Designing a minibinder against a bacterial DNA-entry nuclease

The target was a bacterial DNA-entry nuclease, possibly a single domain of it.

Target sequence: MTHDIVATISKSDFPETAQHIQDAIKNGHPDIVTISRLKATERRAESLKGIATKKGFDRDEWPMAIFKEGGKGASVRYISPSDNRGAGAAIMHALKGKLKDTRVLFRIID

Starting binder sequence: SSMSRSELEKLAKIVSILHDEFLDKAMMRALDNGLDEDDAAAAKDAAQKAFAKIIKNKSPELFKILRDKYGF

Predicted complex (target, then binder):
């Protein structure tokens, strides 16, 4: 599968997010994802359906709801808010200004 | 006169970046105020709708490019 850009996730900076993505890929989720903002709210609702908020945790999704491959059936994991929100901010910074349908290869680095 | 298509596309890229920053700030303000992640996601969604309404009112042409090329 070809990709247009590469996004990296630092495992030293965001160990919980990085581990979740690695585990999700091992379980058959994609490492190449496609930007699709328009239905992100709906995909988030589908991926988190039946998974309650848990005090002290965020529900991390792989693939994320801003990607076409997210939504129903996404991998969901309770992780610390600081890890999730830090990684989320780094990812969104990498995606700023990119067109819809841009294919993004995610790589975990140390 | 109106902007060329090329000029509108350059503006759309700048506006898409501002859009993402606006949504992020709305979400982070909600979380900083103690709202849970579902309420913070709702605040982000409301911010997106407000941003879209402003742009659509100001420039239907720009709004169409943002929708068609960026998916906003």
């Amino acid at each position: 599968m070809t990709h247009d850009i590469v996004a990296t996730i630092s495992k030293s900076d965001f160990p919980e997010t990085a581990q979740h993505i690695q585990d999700a890929i091992k379980n058959g989720h994609p490492d190449i994802v496609t930007i699709s903002r328009l239905k992100a709210t709906e995909r988030r609702a589908e991926s988190l359906k039946g998974i309650a908020t848990k005090k002290g945790f965020d529900r991390d999704e792989w693939p994320m709801a801003i990607f076409k491959e997210g939504g129903k059936g996404a991998s969901v994991r309770y992780i610390s808010p600081s890890d999730n929100r830090g990684a989320g901010a780094a990812i969104m910074h990498a995606l700023k200004g990119k067109l819809k349908d841009t294919r993004v290869l995610f790589r975990i680095i140390d | 006169s109106s902007m060329s298509r090329s000029e509108l596309e350059k503006l759309a890229k700048i506006v898409s970046i501002l859009h993402d920053e606006f949504l992020d700030k709305a979400m982070m303000r909600a979380l900083d105020n103690g709202l849970d992640e579902d309420d913070a996601a709702a605040a982000k969604d409301a911010a997106q709708k407000a941003f879209a309404k402003i742009i659509k009112n100001k420039s239907p042409e720009l709004f169409k490019i943002l929708r068609d090329k960026y998916g906003f």

All structures and binding effects here were computed rather than measured, and they could be mistaken.

Round 1 made three changes to the starting design, E37A, A41G and F72L, and computed binding went down sharply. Glu37, in the binder's second helix, had formed salt bridges with the target's Arg44 and Arg59 and a hydrogen bond to the Arg59 backbone. Alanine could do none of this. Gly41 gave up the packing that Ala41 had provided against the target's Arg44, while Leu72, at the binder's C-terminus, still lay against the target's Arg37. The losses along the second helix were the likeliest cause, and the starting design remained the current lead.

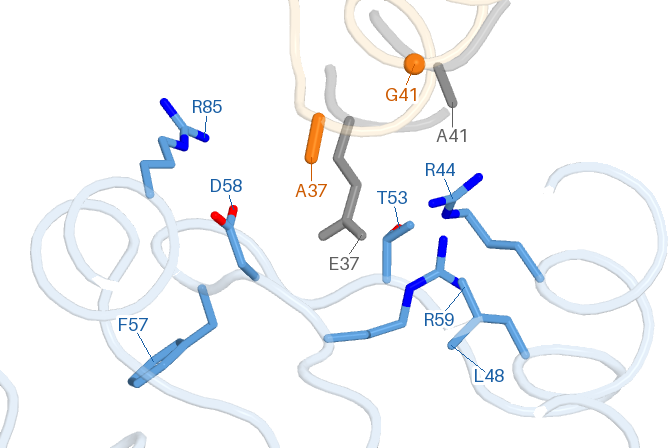
E37A and A41G near the target's Arg44, Asp58 and Arg59, with old side chains in gray, new ones in orange and target residues in blue. Here and below, any dashes link polar atoms that lie close in one sampled model; only those that persist from model to model count as bonds in the text.

In round 2, S16N and E37R scored far below the current lead. The model could no longer place the binder with confidence, so only the old contacts offered clues. The binder's Ser16 had just grazed the target's Gly97. An arginine at binder position 37 would have brought positive charge toward the target's Arg44 and Arg59, making repulsion a plausible explanation. The pair was discarded.

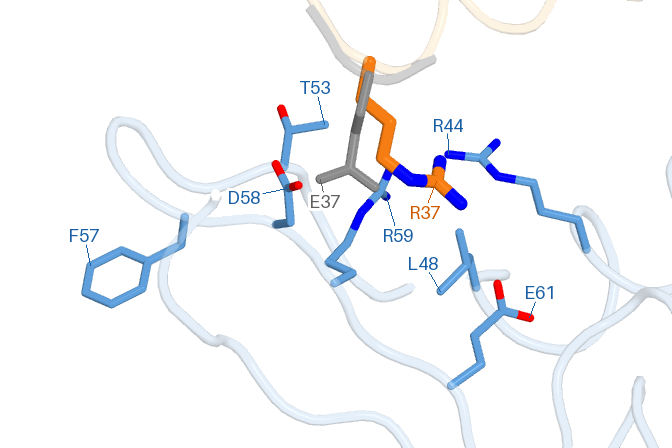
E37R, laid onto the earlier design's pose, with the target's Arg44, Asp58 and Arg59.

Round 3 introduced H19Y and L31Y, and predicted binding was improved. Both lay in the binder's first helix. Position 19 had no stable contact with the target before or after, whereas Tyr31 rested against the target's Arg85, as Leu31 had. An aromatic ring offers arginine a broad, flat surface, which may explain the gain, although neither change was tested alone. Nearby, the binder's Glu21 added packing against the target's Lys96, and its Lys13 lost contact with Gly97. This design became the current lead, carrying both tyrosines forward.

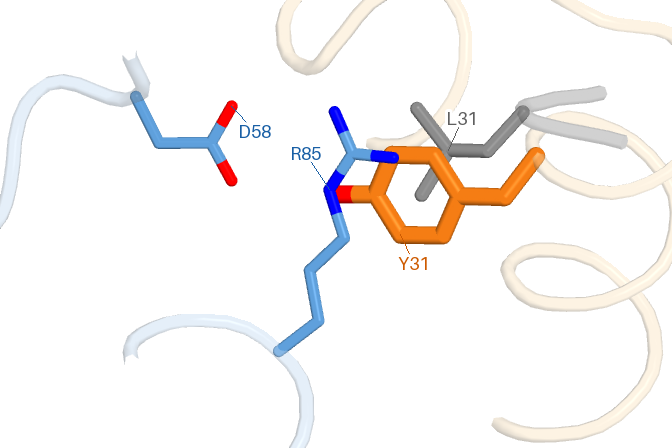
L31Y beside the target's Asp58 and Arg85.

With D20S, E37L and A41V, the round 4 design was much less likely to bind, by the model. No reliable binding position emerged. In the current lead, the binder's Asp20 had formed a salt bridge with the target's Arg37 and leaned against Lys96. Serine removed that charge, and Leu37 lacked the polar tip needed to hydrogen-bond to the target's Arg59 backbone. Either loss could have mattered, as could the valine at position 41, and all three changes were dropped.

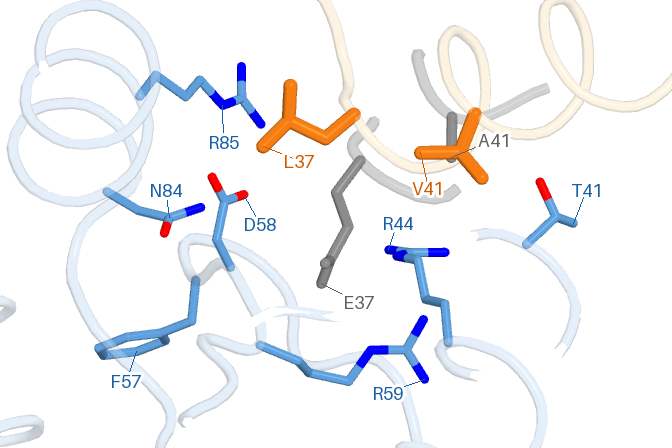
E37L and A41V with the target's Arg44, Asp58 and Arg59.

Round 5 combined E37Q with K69L and left predicted binding essentially unchanged. The binder's Gln37 lost the salt bridges but kept the hydrogen bond to the target's Arg59 backbone. It also stayed against the target's Asp58, without bringing a second negative charge close to it. This suggested that a polar group with the right reach mattered more here than charge. Leu69, in the third helix, preserved the backbone-to-backbone hydrogen bond with the target's Lys100. The binder's Asp20 lost its salt bridge to the target's Arg37 with no evident net cost. The current lead stayed in place.

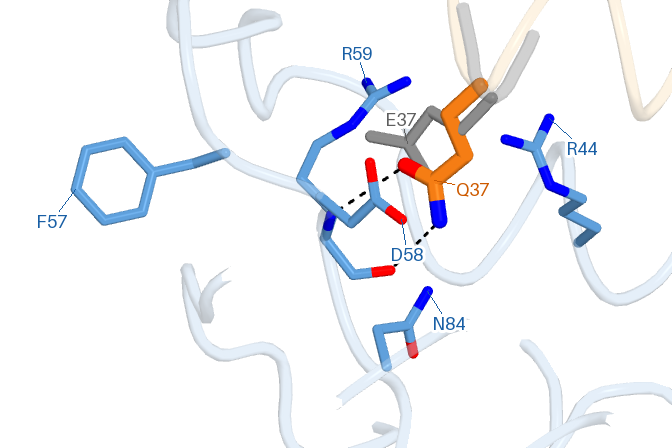
E37Q among the target's Arg44, Asp58 and Arg59.

The changes in round 6, D38E, D45N and K69Y, were together predicted to be neutral and were not kept. The binder's Glu38 retained the salt bridges that Asp38 had made with the target's Arg44 and Arg59, so a longer acid appeared to fit. Asn45 only brushed the target's Thr41, where Asp45 had formed a hydrogen bond, and the binder's Ala41 lost its contact with Arg44. Tyr69 held the same backbone bond to the target's Lys100.

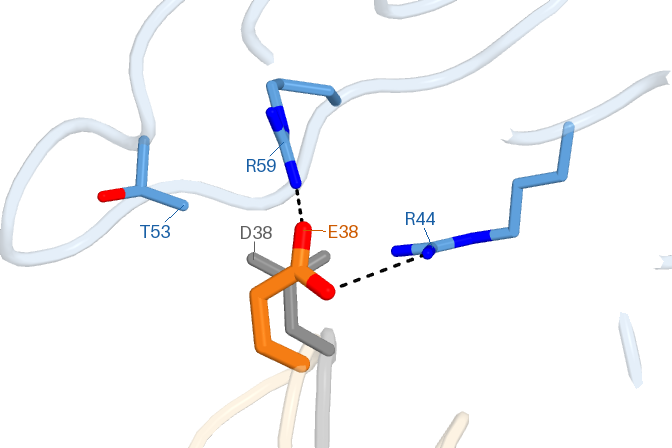
D38E with the target's Arg44, Thr53 and Arg59.

Round 7 paired A41F with K69L and scored about level with the current lead. The binder's Phe41 lay against the target's Arg44, showing room for a ring in place of alanine, and Leu69 again kept its backbone bond. The binder's acids changed partners: Asp24 gained a salt bridge to the target's Lys96, Asp20 lost its bridge to Arg37, and Glu37 traded its bridge to Arg59 for a hydrogen bond with Asn84. These shifts may have offset one another. Neither change was adopted.

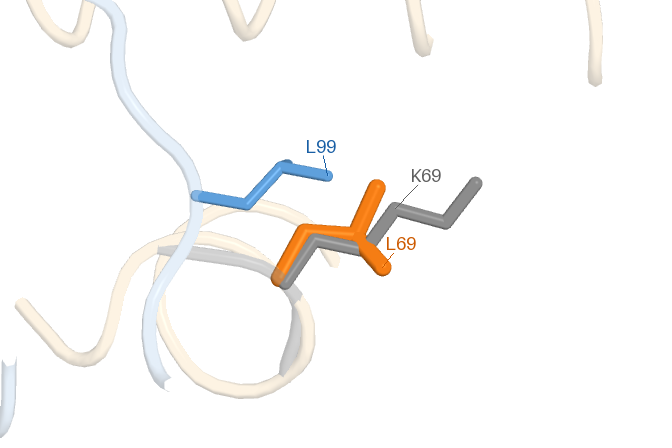
K69L next to the target's Leu99.

In round 8, D24E, E37Q and A41F were made together, and computed binding went up. Asp24, in the binder's first helix, had no lasting contact in the current lead, but the longer Glu24 formed a salt bridge with the target's Lys96. Gln37 kept its hydrogen bond to the target's Arg59 backbone while avoiding like charge beside Asp58, and Phe41 covered Arg44. E37Q and A41F had each appeared in a neutral round, so the gain might have come from Glu24 or from the combination. All three were carried forward in the new current lead.

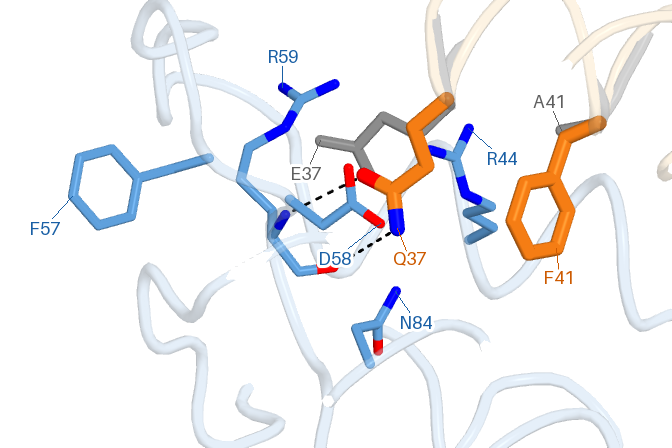
E37Q and A41F near the target's Arg44, Asp58 and Arg59.

For round 9, with E9I, R67H and K69L, predicted binding was about the same. Binder position 9 stayed clear of the target. His67 took over from Arg67 against the target's Leu38, suggesting that this contact did not require arginine. Leu69 kept its backbone bond, and the binder's Asp68 and Tyr70 picked up contacts with the target's Lys100 and Gly97, respectively. The extra contacts brought no predicted advantage, and the current lead stood.

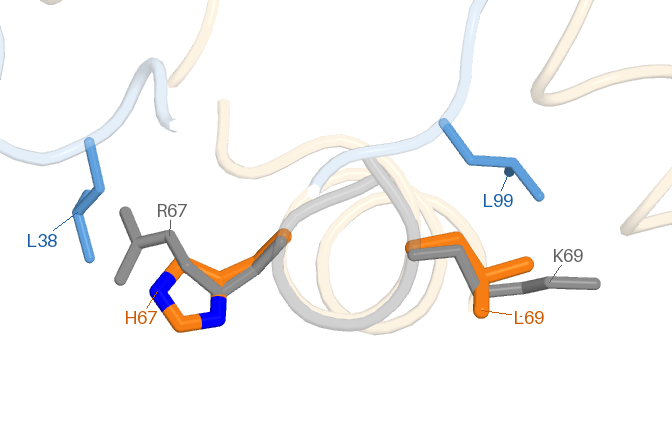
K69L and R67H with the target's Leu38 and Leu99.

Round 10 brought E21K, E24D and K69E, a set predicted to be neutral. The binder's Glu21 and Glu24 had both formed salt bridges with the target's Lys96. Lys21 now made only a glancing contact and Asp24 no persistent one, while Glu69 maintained the backbone bond to the target's Lys100. The contacts did not explain why the lost bridges cost so little, and the result cautioned against crediting Glu24 alone for round 8. The changes were set aside.

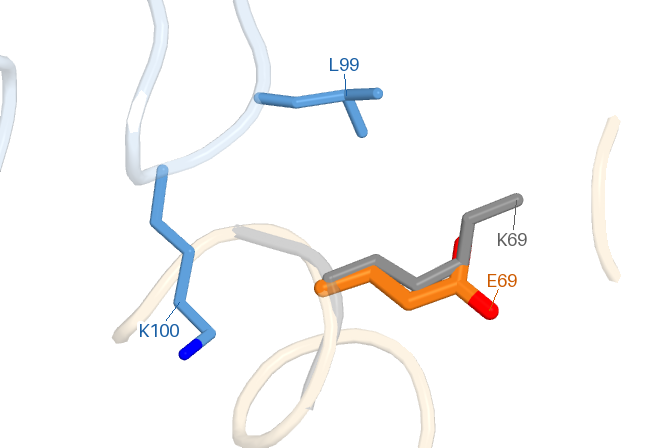
K69E beside the target's Leu99 and Lys100.

K25A, F41V and F72I, in round 11, left computed binding roughly where it was, and none was retained. Binder position 25 made no regular contact in either form. Val41 still sat against the target's Arg44, so a ring was apparently optional there, and valine became a less likely culprit for round 4. Ile72 made only slight contact with the target's Arg37, suggesting that the closer packing of Phe72 was dispensable in this setting.

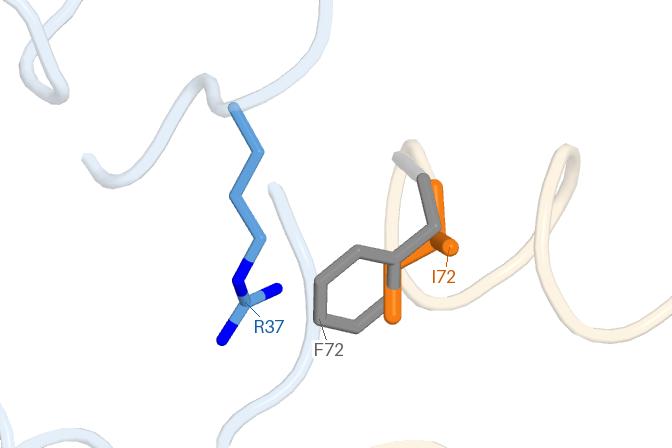
F72I next to the target's Arg37.

Round 12 tried D20K, K44D and F72A, and predicted binding was greatly reduced. The model found no dependable arrangement for the complex. The binder's Asp20 had rested against the target's Lys96, so a lysine there could have been repelled. Ala72 removed most of the side chain that had met the target's Arg37, while the binder's Lys44 had only skimmed Ile66. As in round 4, replacing Asp20 coincided with a large drop, though again it was not the only change. The current lead was kept.

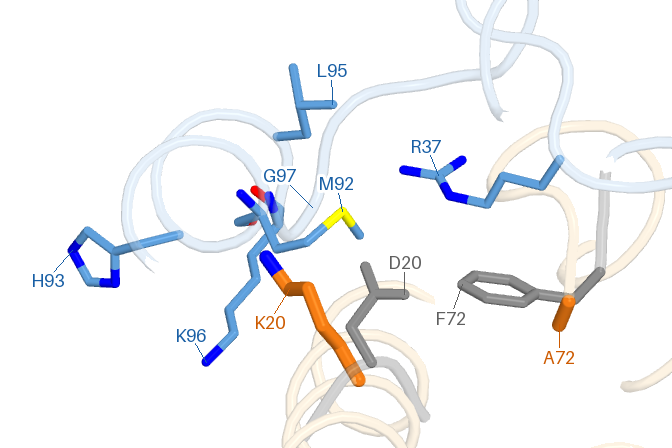
D20K and F72A, laid onto the earlier design's pose, with the target's Arg37, Lys96 and Gly97.

In round 13, E9I and K69L scored on a par with the current lead and were left out. Ile9 remained out of contact, Leu69 bonded to the target's Lys100 as before, and the binder's Tyr70 again gained packing against the target's Gly97. Because the bond at position 69 ran between backbones, it made sense that lysine, leucine, tyrosine and glutamate had all supported it.

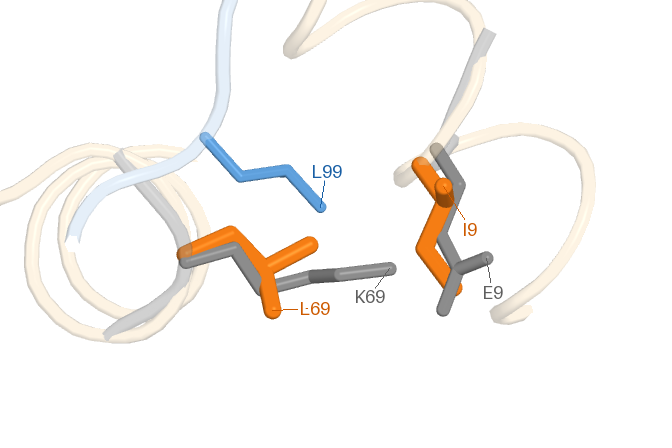
K69L and E9I, shown with the target's Leu99.

Round 14 consisted of D45R, D68E and F72Y, and the design was about as likely to bind, by the model. The binder's Arg45 lay against the target's Thr41 in place of the hydrogen bond from Asp45. Glu68, like Asp68, scarcely met the target's Lys100. Tyr72 kept the ring against the target's Arg37 and added a hydrogen bond to it. With one hydrogen bond lost and another gained, the effects may have cancelled or simply been small. The current lead was not replaced.

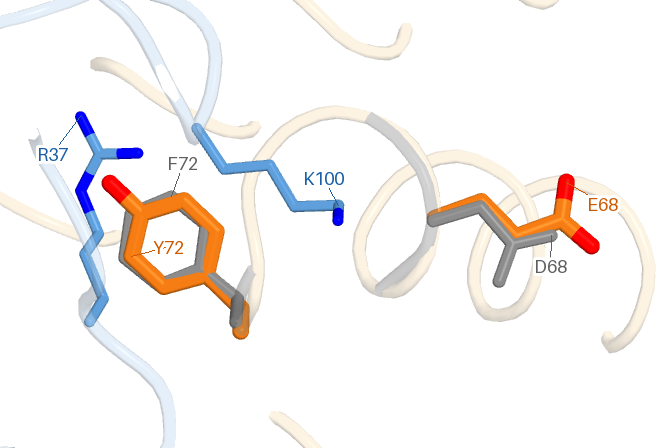
F72Y and D68E with the target's Arg37 and Lys100.

Round 15 made S2N and K25A, with no appreciable shift in predicted binding. Neither position 2, near the binder's N-terminus, nor position 25 in its first helix engaged the target before or after, which fitted the outcome. Neither change was carried forward.

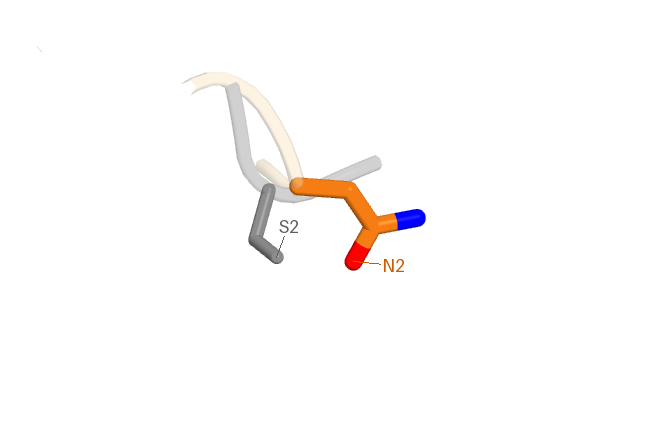
S2N, with no target residue close enough to be drawn.

In round 16, Q37L, D38S and D45F were predicted to be strongly deleterious. The binder's Leu37 still touched the target's Asp58 but lost the hydrogen bond to the Arg59 backbone. Ser38 replaced the salt bridges to the target's Arg44 and Arg59 with hydrogen bonds, and Phe45 lay against Ala40 and Thr41. Contacts also shifted along the binder's first helix, where Glu24 left the target's Lys96 for Met92. The new packing did not compensate, and the weakened polar network around Arg59 was the most plausible cause. The changes were rejected.

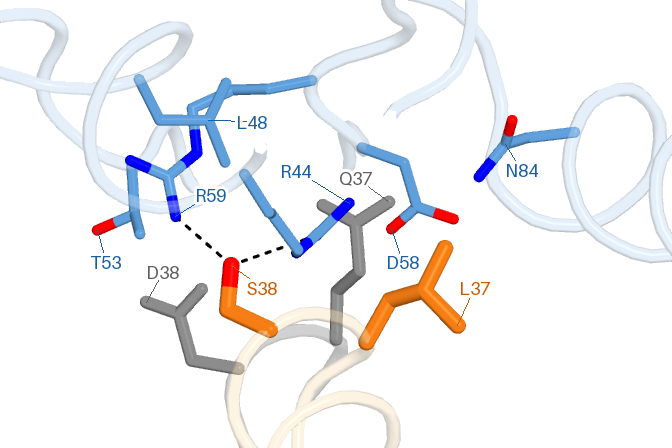
Q37L and D38S with the target's Arg44, Asp58 and Arg59.

The best design overall was therefore the one from round 8, which differed from the start by H19Y, D24E, L31Y, E37Q and A41F. It scored above the starting design, and its interface was predicted with confidence.

Final binder sequence: SSMSRSELEKLAKIVSILYDEFLEKAMMRAYDNGLDQDDAFAAKDAAQKAFAKIIKNKSPELFKILRDKYGF

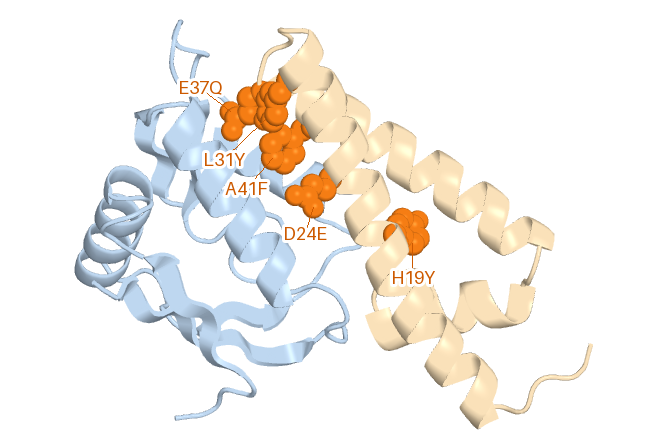
The whole final complex, with the target in pale blue, the binder in pale orange and the side chains that differ from the start as orange spheres.

Against this target, the predictions favored a polar anchor in the binder's second helix, facing the target's Arg44, Asp58 and Arg59. That meant glutamine or glutamate at position 37, able to hydrogen-bond to the Arg59 backbone, and an acid at 38 to pair with the arginines. Position 41 accepted alanine, valine or phenylalanine against the target's Arg44, and position 45 accepted aspartate, asparagine or arginine.

In the first helix, the favored design had Tyr31 against the target's Arg85, introduced together with Tyr19, and Ile17 and Asp20 against the target's Lys96. The salt bridges from Glu21 and Glu24 to that lysine appeared less essential. At its C-terminal end, the binder held the target's loops through backbone hydrogen bonds from positions 69 to 71, with Tyr70 lying against the target's Lys98 and Leu99. Position 69 took varied side chains, and position 72, by the target's Arg37, accepted phenylalanine, tyrosine or isoleucine.

The predictions argued most consistently against a nonpolar or positively charged residue at binder position 37, and next against replacing Asp20. Serine at 38 and glycine at 41 also warranted caution. Each of these appeared only alongside other changes, so their individual costs remained inferences.